# Nanobody substitutions against a thioredoxin domain-containing protein

The target is a thioredoxin domain-containing protein from Candidatus Ruthturnera calyptogenae.

Target sequence: MFPNVEGRDFYSNESVLLSDLFSDKVSLVNVWASWCVTCRQEHQMMMNIANNKDLLLIGINYKDTKVDGKRYLEMLGNPFDVILFDPNGKIGLDLGVYATPETFLVNQQGVILHKHIGAIDSKVWEEGFIPHIKKKVI

Starting nanobody (numbered sequentially, not by an antibody scheme): QVQLQESGGGLVQAGGSLRLSCAASGSTFNINREGWYRQAPGKEREFVAAIISNGITLYADSVKGRFTISRDNAKNTVYLQMNSLKPEDTAVYYCAVRLRGPPFYNYWGQGTQVTVSS

The two are predicted to dock like this:
Amino acid sequence: MFPNVEGRDFYSNESVLLSDLFSDKVSLVNVWASWCVTCRQEHQMMMNIANNKDLLLIGINYKDTKVDGKRYLEMLGNPFDVILFDPNGKIGLDLGVYATPETFLVNQQGVILHKHIGAIDSKVWEEGFIPHIKKKVI
Amino acid sequence: QVQLQESGGGLVQAGGSLRLSCAASGSTFNINREGWYRQAPGKEREFVAAIISNGITLYADSVKGRFTISRDNAKNTVYLQMNSLKPEDTAVYYCAVRLRGPPFYNYWGQGTQVTVSS
């Protein structure tokens, strides 16, 4: 089960339980930072995945500042439907994340279907994530 | 280019209700977040409510339980139902949308005045 952690919405600064973001769609939770070179390398792939209307993309802005995080997204595009701000790495700690990027595929019940450490390229996406997205959860 | 048109503001007595509307037109397919902000005289603009592309809603603590944000996708319109209004809710209310892709500046409406009399 995906842990029930609390964070701040990146834009409104309102408190949010991460589990409350799960919906009738499968969610992709991506831990990223503006200082993360590998995150930058996967960014276009994240933008492409975001065009999939069947997925909710949740970003965790890990050990970053709002200024730098906003600048990064302004330059490269914002693939996320929701971003939680994690300036002290507390959300990352609760998720067991020690490096960026790290990506979780989570179903509507909060079950982790797949997890990937490092950049997502086309092979990782098609072989690792897609099979779980096409599966019905019963 | 997204154009936002707000309506529904006005004068209401405390305890009353108003429904604000924000109609979006133009290139709206990339909208991933729509929301309402407000600004009282002499104060900073503050967050009120938002609705995410999947229907998840966020509210400022000051309005939780009294305000409801909703979206009619067929009309490209976002609503803010404001119940149990208080004088401290008096402000200019702004509709805002956020686009997913670049360029991704927030687009803002012109604002609509809400005045709650005691």

All structures and binding effects described here are computed predictions rather than measurements.

## Trial 1: N32H+I56G

The binder's N32, in CDR1, hydrogen-bonds to the backbone of target F80, and I56, in CDR2, rests against target L21. Honestly, the N32H+I56G mutant looks like a large step backward in predicted binding. It has no reliable pose, so its contacts are unknown. Histidine may not reproduce the amide's hydrogen bond, and glycine offers no side chain for packing. The starting design stays.

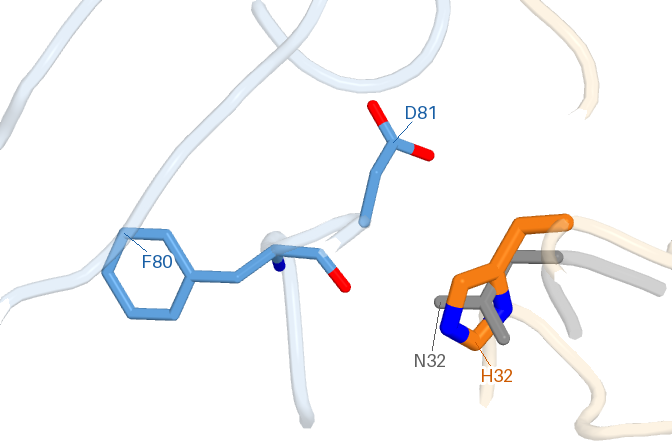
N32H near target F80 and D81, with the old side chain gray, the new one orange and target residues blue. Dashes in these pictures mark polar contacts in a single prediction; the description keeps to bonds found in a majority of the models.

## Trial 2: I56V+L58V+F104L

In CDR2, I56 touches target L21 and L58 touches target D9, while F104 in CDR3 lies against target E74 and N78. Predicted affinity for the I56V+L58V+F104L variant goes down sharply, and it is dropped. The model cannot place it with confidence. Shrinking three contacting side chains together may remove too much packing, but no single one can be blamed.

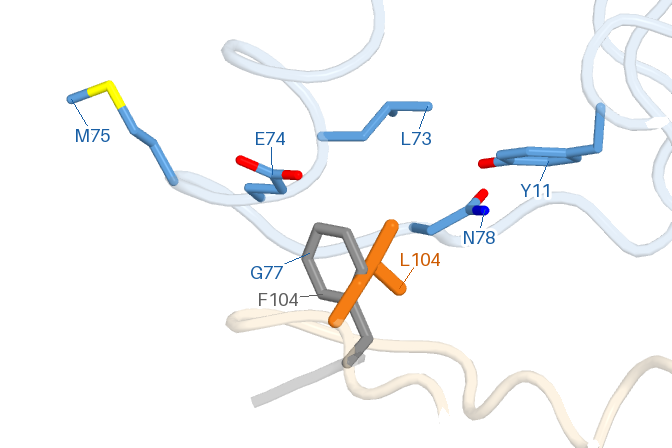
F104L, laid onto the earlier design's pose, near target L73, E74 and N78.

## Trial 3: R33K+I52L

R33 in CDR1 forms a salt bridge with target D9, and I52 in CDR2 contacts target D81 and V82. In terms of predicted binding, R33K+I52L is a step backward from the starting design, which is retained. No dependable pose emerges. Lysine keeps the charge without arginine's reach, and leucine branches differently from isoleucine, so either could disturb the fit.

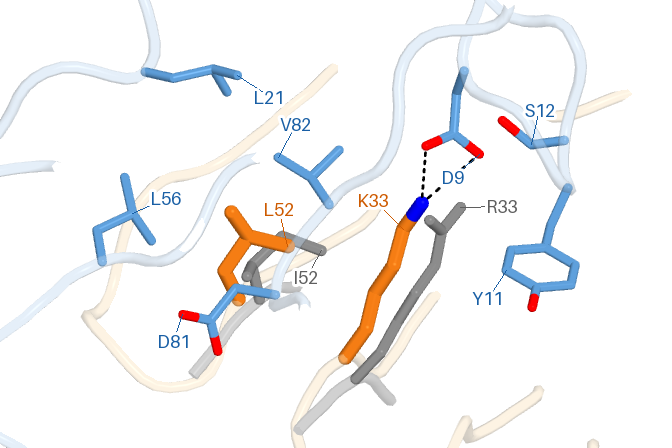
R33K and I52L, with target residues including D9, D81 and V82.

## Trial 4: L58H+R98N

The binder's L58 sits against target D9, and R98 in CDR3 lies on target Y11. L58H+R98N appears strongly detrimental to predicted binding and is discarded. Its placement is uncertain. Asparagine may be too short to cover the tyrosine ring, and histidine replaces a greasy contact with a more polar one.

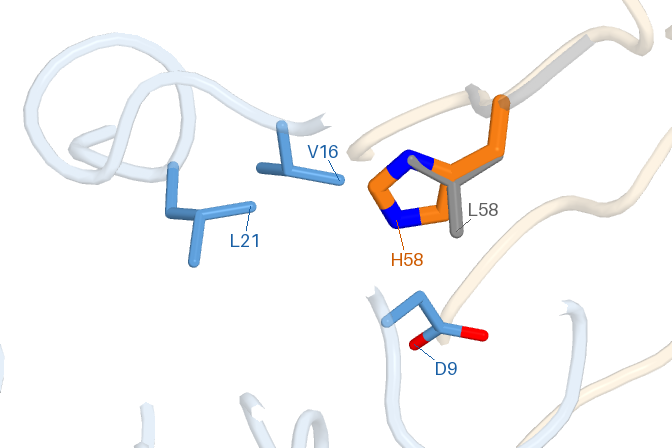
L58H, laid onto the earlier design's pose, near target D9, V16 and L21.

## Trial 5: I52V+Y59R+F104W

The binder's I52 contacts target D81 and V82, Y59 in CDR2 only grazes target E14, and F104 meets target E74 and N78. Modelled binding after I52V+Y59R+F104W is worse than that of the starting design, which remains in place. Arginine could in principle pair with target E14, and tryptophan offers a larger surface, but without a trustworthy pose the contacts cannot explain the loss.

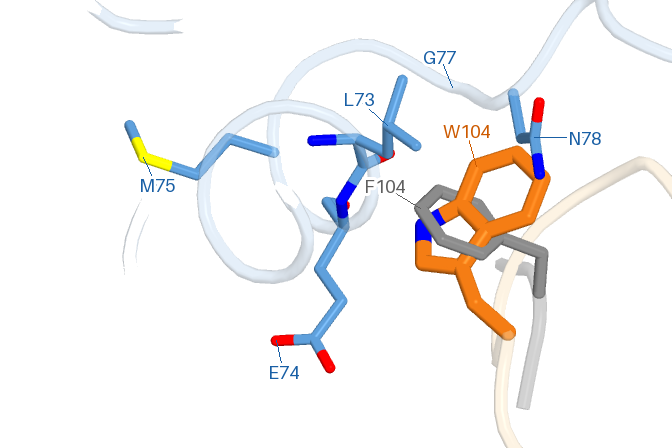
F104W beside target L73, E74, G77 and N78.

## Trial 6: L58V+R100W

The binder's L58 touches target D9. R100 in CDR3 forms a salt bridge with target D81, rests on target A50 and hydrogen-bonds to the target backbone at N78 and P79. Honestly, the L58V+R100W mutant looks like a step backward in the predictions, and it is set aside. The pose is unresolved. Tryptophan cannot form the salt bridge, a plausible cost, though L58V may contribute.

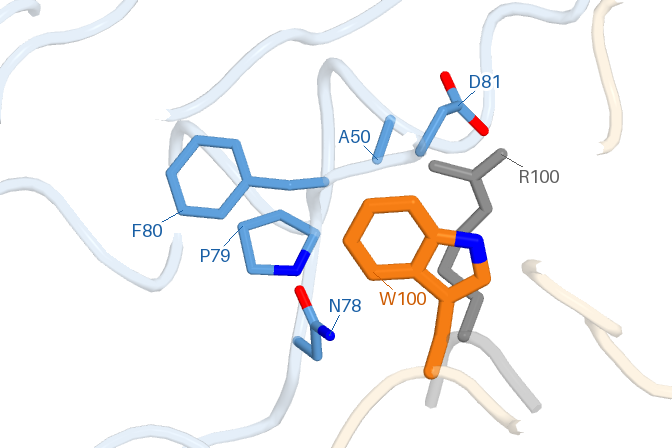
R100W, laid onto the earlier design's pose, near target A50, P79 and D81.

## Trial 7: S53G+F104E

S53 in CDR2 hydrogen-bonds to target D81, and the binder's F104 leans on target E74 and N78. Predicted affinity for the S53G+F104E variant goes up substantially, making it the best design so far.

G53 gives up the hydrogen bond and only brushes the target. E104 hydrogen-bonds to target Y11 and N78, packs against target L73 and N78, and makes a backbone hydrogen bond with target E74. The binder's I56 also reaches target L56, while I52 leaves target D81. Glutamate may suit this site because it accepts hydrogen bonds that phenylalanine cannot, but the two substitutions are not tested separately.

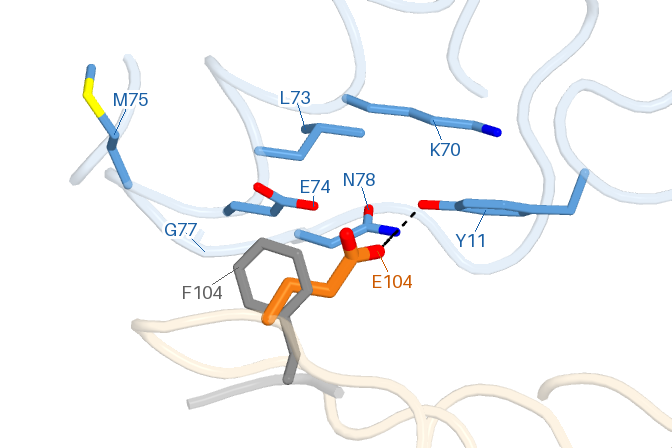
F104E among target Y11, L73, E74 and N78.

## Trial 8: I52V

The binder's I52 now rests on target V82. In terms of predicted binding, I52V is neither a gain nor a loss relative to the best design so far, and isoleucine stays. Valine keeps the same contact, suggesting that isoleucine's extra carbon adds little here.

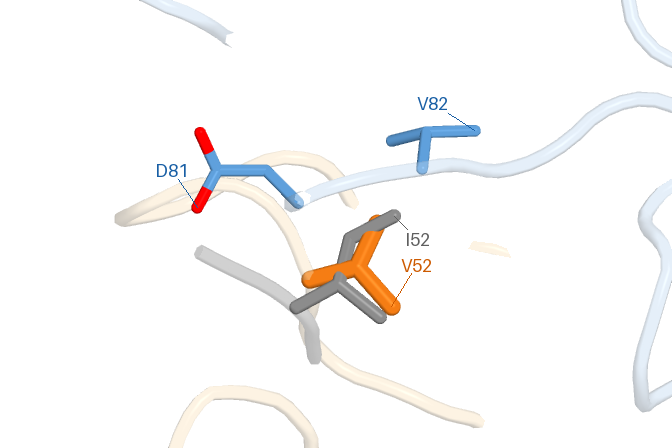
I52V next to target D81 and V82.

## Trial 9: I56V+P102G

The binder's I56 contacts target L21 and L56, and P102 in CDR3 lies against target L76 and G77. I56V+P102G appears detrimental to modelled binding and is not kept.

The pose shifts. V56 retains only target L21, and G102 just grazes target N78. The binder's R100 loses hydrogen bonds to the target backbone at N78 and P79, although it gains one at A50 and the binder's G101 bonds to target N78. Removing proline's rigid ring may let the loop rearrange unfavorably.

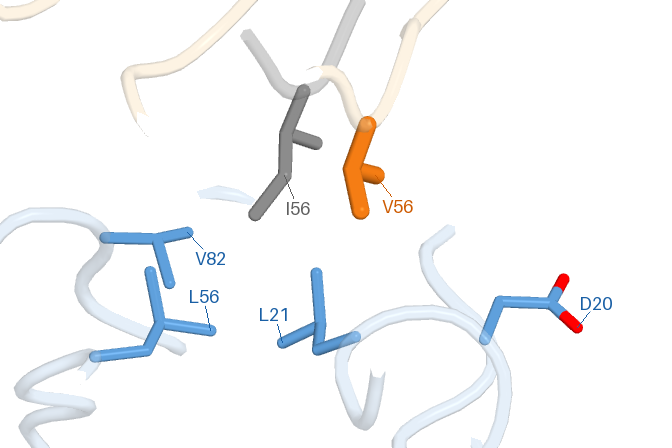
I56V near target D20, L21, L56 and V82.

## Trial 10: G53M+R98Y+P103T

The binder's G53 lightly touches target L56 and D81, R98 lies on target Y11, and P103 in CDR3 skims target E74. Computed binding after G53M+R98Y+P103T is much worse than that of the best design so far, which stands.

M53 packs against target L56 and D81, Y98 stays on target Y11, and T103 has no lasting contact. In CDR2, I52, N54 and I56 lose target V82, K25 and L56, respectively. Methionine may displace its neighbors, though the other substitutions could also be responsible.

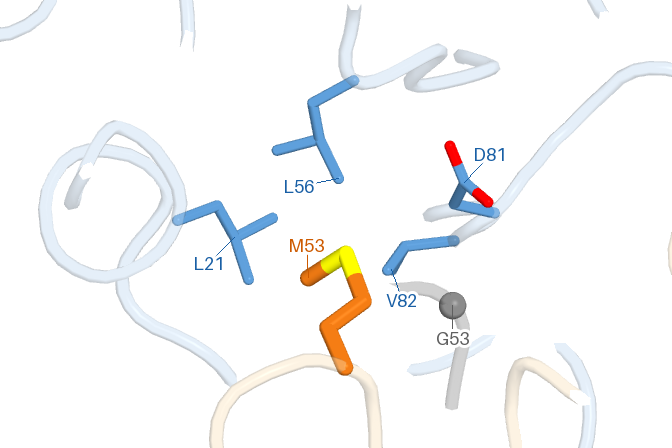
G53M among target L21, L56, D81 and V82.

## Trial 11: E34D+G53S+E104F

E34 in CDR1 has no persistent target contact, the binder's G53 brushes target L56 and D81, and E104 hydrogen-bonds to target Y11, E74 and N78. Honestly, the E34D+G53S+E104F mutant looks like a major step backward in the model, and it is dropped. No reliable pose is found. Undoing both trial 7 substitutions probably explains the loss, although E34D is not isolated.

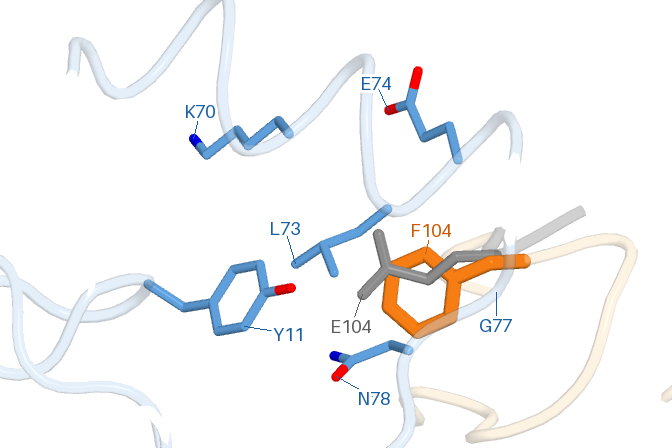
E104F with target Y11, L73, E74 and N78.

## Trial 12: P102G

The binder's P102 rests on target L76 and G77. Predicted affinity for the P102G variant goes down steeply, so proline stays.

G102 makes only slight contact with target N78. Much as in trial 9, the binder's R100 trades its hydrogen bonds to target N78 for one to target A50, and G101 bonds to target N78. The binder's N54 also loses target K25. With these neighboring residues, glycine apparently cannot make up for proline's packing and stiffness.

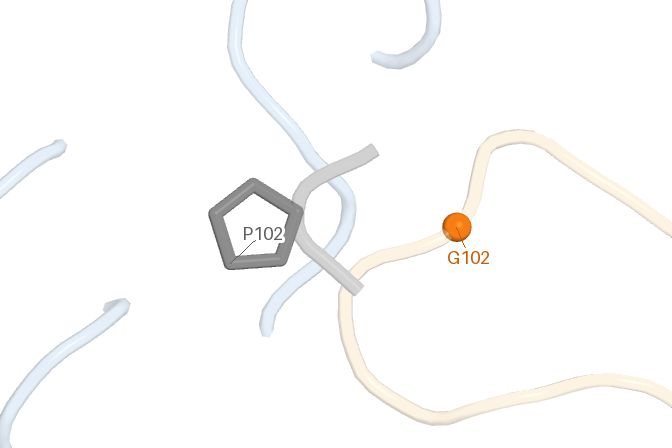
P102G, with the old binder laid onto the new pose and no target residue close enough to draw.

## Trial 13: I56V

The binder's I56 sits against target L21 and L56. In terms of predicted binding, I56V is an improvement and becomes the best design so far.

V56 keeps target L21 and releases target L56. The binder's L58 gains target E14 and V16, while E104 picks up target G77 but loses target L73 and its hydrogen bond to target N78. The smaller side chain may let CDR2 settle closer to the target's strand. This suggests that the losses in trials 2 and 9 owe more to the accompanying substitutions.

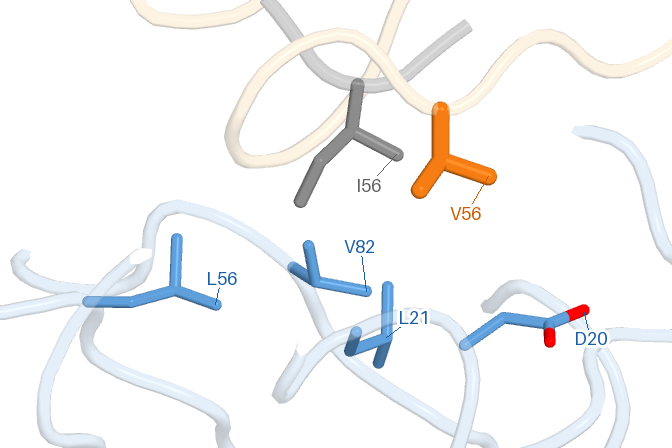
I56V alongside target D20, L21, L56 and V82.

## Trial 14: L99A+P102G+Y105G

In CDR3, L99 and Y105 make no sustained target contact, while P102 lies on target L76 and G77. L99A+P102G+Y105G appears beneficial to predicted binding and is carried forward.

A99 and G105 also stay off the target, but G102 forms a backbone hydrogen bond with target N78. The binder's N32 gains a hydrogen bond to target D81, and R98 gains one to target Y11. The binder's R100 and E104 lose backbone bonds to target N78 and E74, respectively, but E104 also escapes the nearby like charge of E74. Since P102G alone is unfavorable in trial 12, trimming its bulky neighbors may give the loop room to use glycine's flexibility, though V56 is now present too.

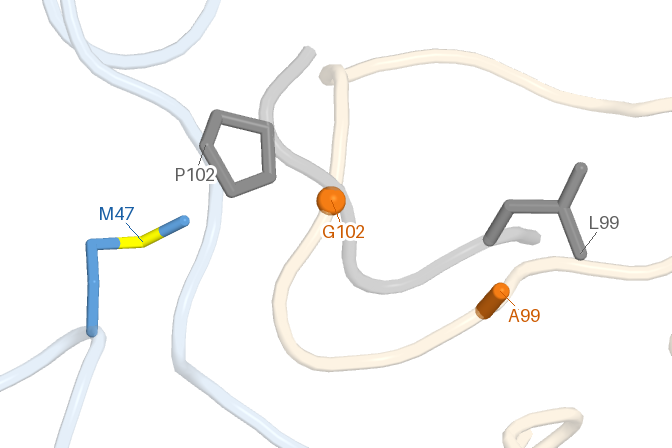
P102G and L99A with target M47, the old binder laid onto the new pose.

## Trial 15: N32V+E104T

The binder's N32 hydrogen-bonds to target F80 and D81. E104 now hydrogen-bonds to both target Y11 and N78 and packs against target Y11, L73 and E74. Modelled binding after N32V+E104T is far worse than that of the best design so far, and the pair is rejected. The variant has no dependable placement. Valine's side chain cannot hydrogen-bond and threonine lacks glutamate's reach, so two polar anchors may be lost together.

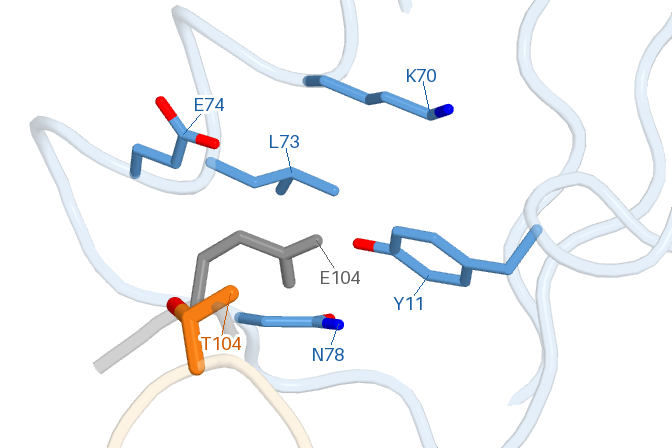
E104T near target Y11, L73, E74 and N78.

## Trial 16: G53M+L58M+G102F

The binder's G53 skims target L56 and V82, L58 covers target D9, E14 and V16, and G102 bonds to the backbone of target N78. Honestly, the G53M+L58M+G102F mutant looks like a step backward for predicted binding, and it is not adopted.

M53 meets target L56 and D81, and M58 loses target E14. F102 spreads across target M47, M75, L76 and G77 but gives up the backbone bond. The binder's N54 gains a hydrogen bond to target L21 as V56 leaves target D20. The added hydrophobic contact seemingly fails to repay what is lost.

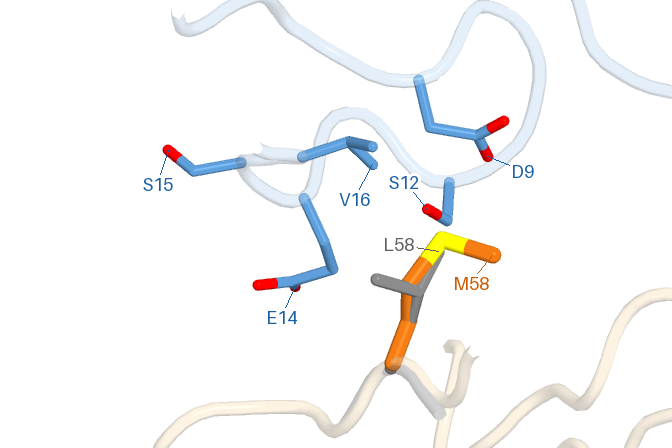
L58M over target D9, E14 and V16.

## Trial 17: R98Y

The binder's R98 both lies against target Y11 and hydrogen-bonds to it. Predicted affinity for the R98Y variant goes down markedly, so arginine stays. Y98 makes only glancing contact with target Y11 and N78. A long, flexible, charged side chain probably engages the ring better than a rigid aromatic one, consistent with the losses in trials 4 and 10.

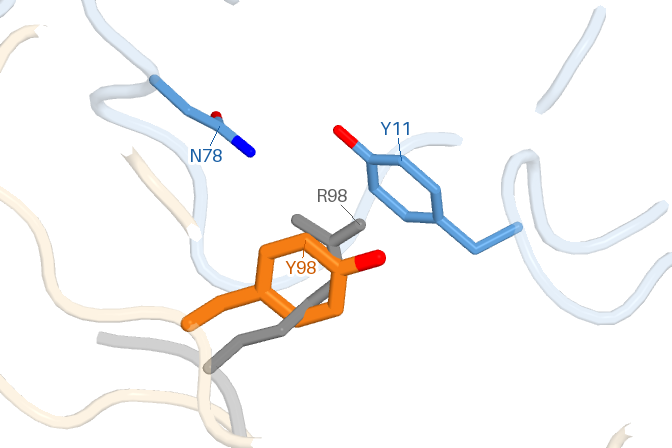
R98Y beside target Y11 and N78.

## Trial 18: L58Y+G101A

The binder's L58 contacts target D9, E14 and V16, and G101 in CDR3 forms a backbone hydrogen bond with target N78. In terms of predicted binding, L58Y+G101A is a large step backward from the best design so far, which is retained.

Y58 keeps all three partners, and A101 keeps the bond while adding contact with target A50. The binder's V56 loses target D20, and N54 gains a bond to target L21. These small changes do not explain so large a drop, though crowding or backbone strain is possible.

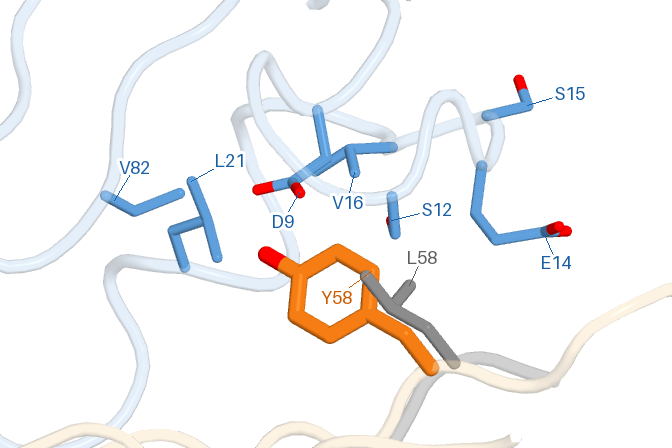
L58Y against target D9, E14 and V16.

## The resulting design

The best design overall comes from trial 14 and carries S53G+I56V+L99A+P102G+F104E+Y105G. It is predicted to bind far better than the start, with a confidently modelled interface.

Final sequence: QVQLQESGGGLVQAGGSLRLSCAASGSTFNINREGWYRQAPGKEREFVAAIIGNGVTLYADSVKGRFTISRDNAKNTVYLQMNSLKPEDTAVYYCAVRARGGPEGNYWGQGTQVTVSS

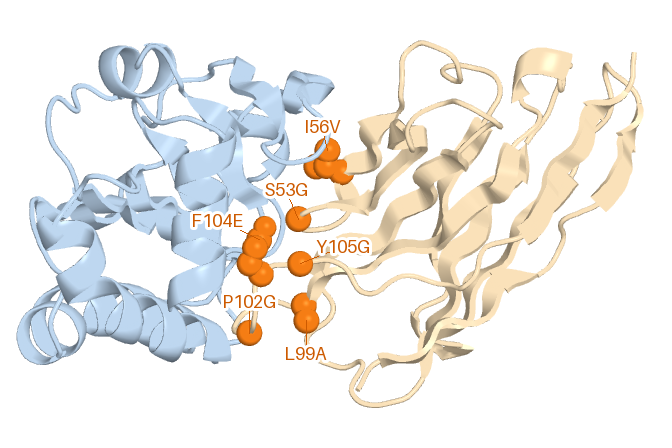
The whole final complex, with the target pale blue, the binder pale orange and side chains that differ from the start as orange spheres.

## What the predictions favor

The predictions favor long polar side chains around target Y11. The binder's R98 and E104 both pack against it and hydrogen-bond to it, E104 also reaches target N78, and R33 touches the ring while pairing with target D9. A second polar anchor centers on target D81, which takes a salt bridge from the binder's R100 and a hydrogen bond from N32. R100 also bonds to the target backbone at A50, N52 and L55. Of these positions, only 98 is tested alone.

Target V16, L21 and V82 appear to suit modest aliphatic side chains on the binder: isoleucine or valine at 52, valine at 56 and leucine at 58. Glycine is favored at binder position 53, and at 101 and 102, where the backbone bonds to target N78. G102 is favorable only in the company of A99, G105 and V56.

The predictions argue against tyrosine at binder position 98 and against removing proline 102 without other changes. Variants that add bulk at 53, 58 or 101, or replace the polar anchors, also fare worse, though that evidence comes mostly from combined substitutions.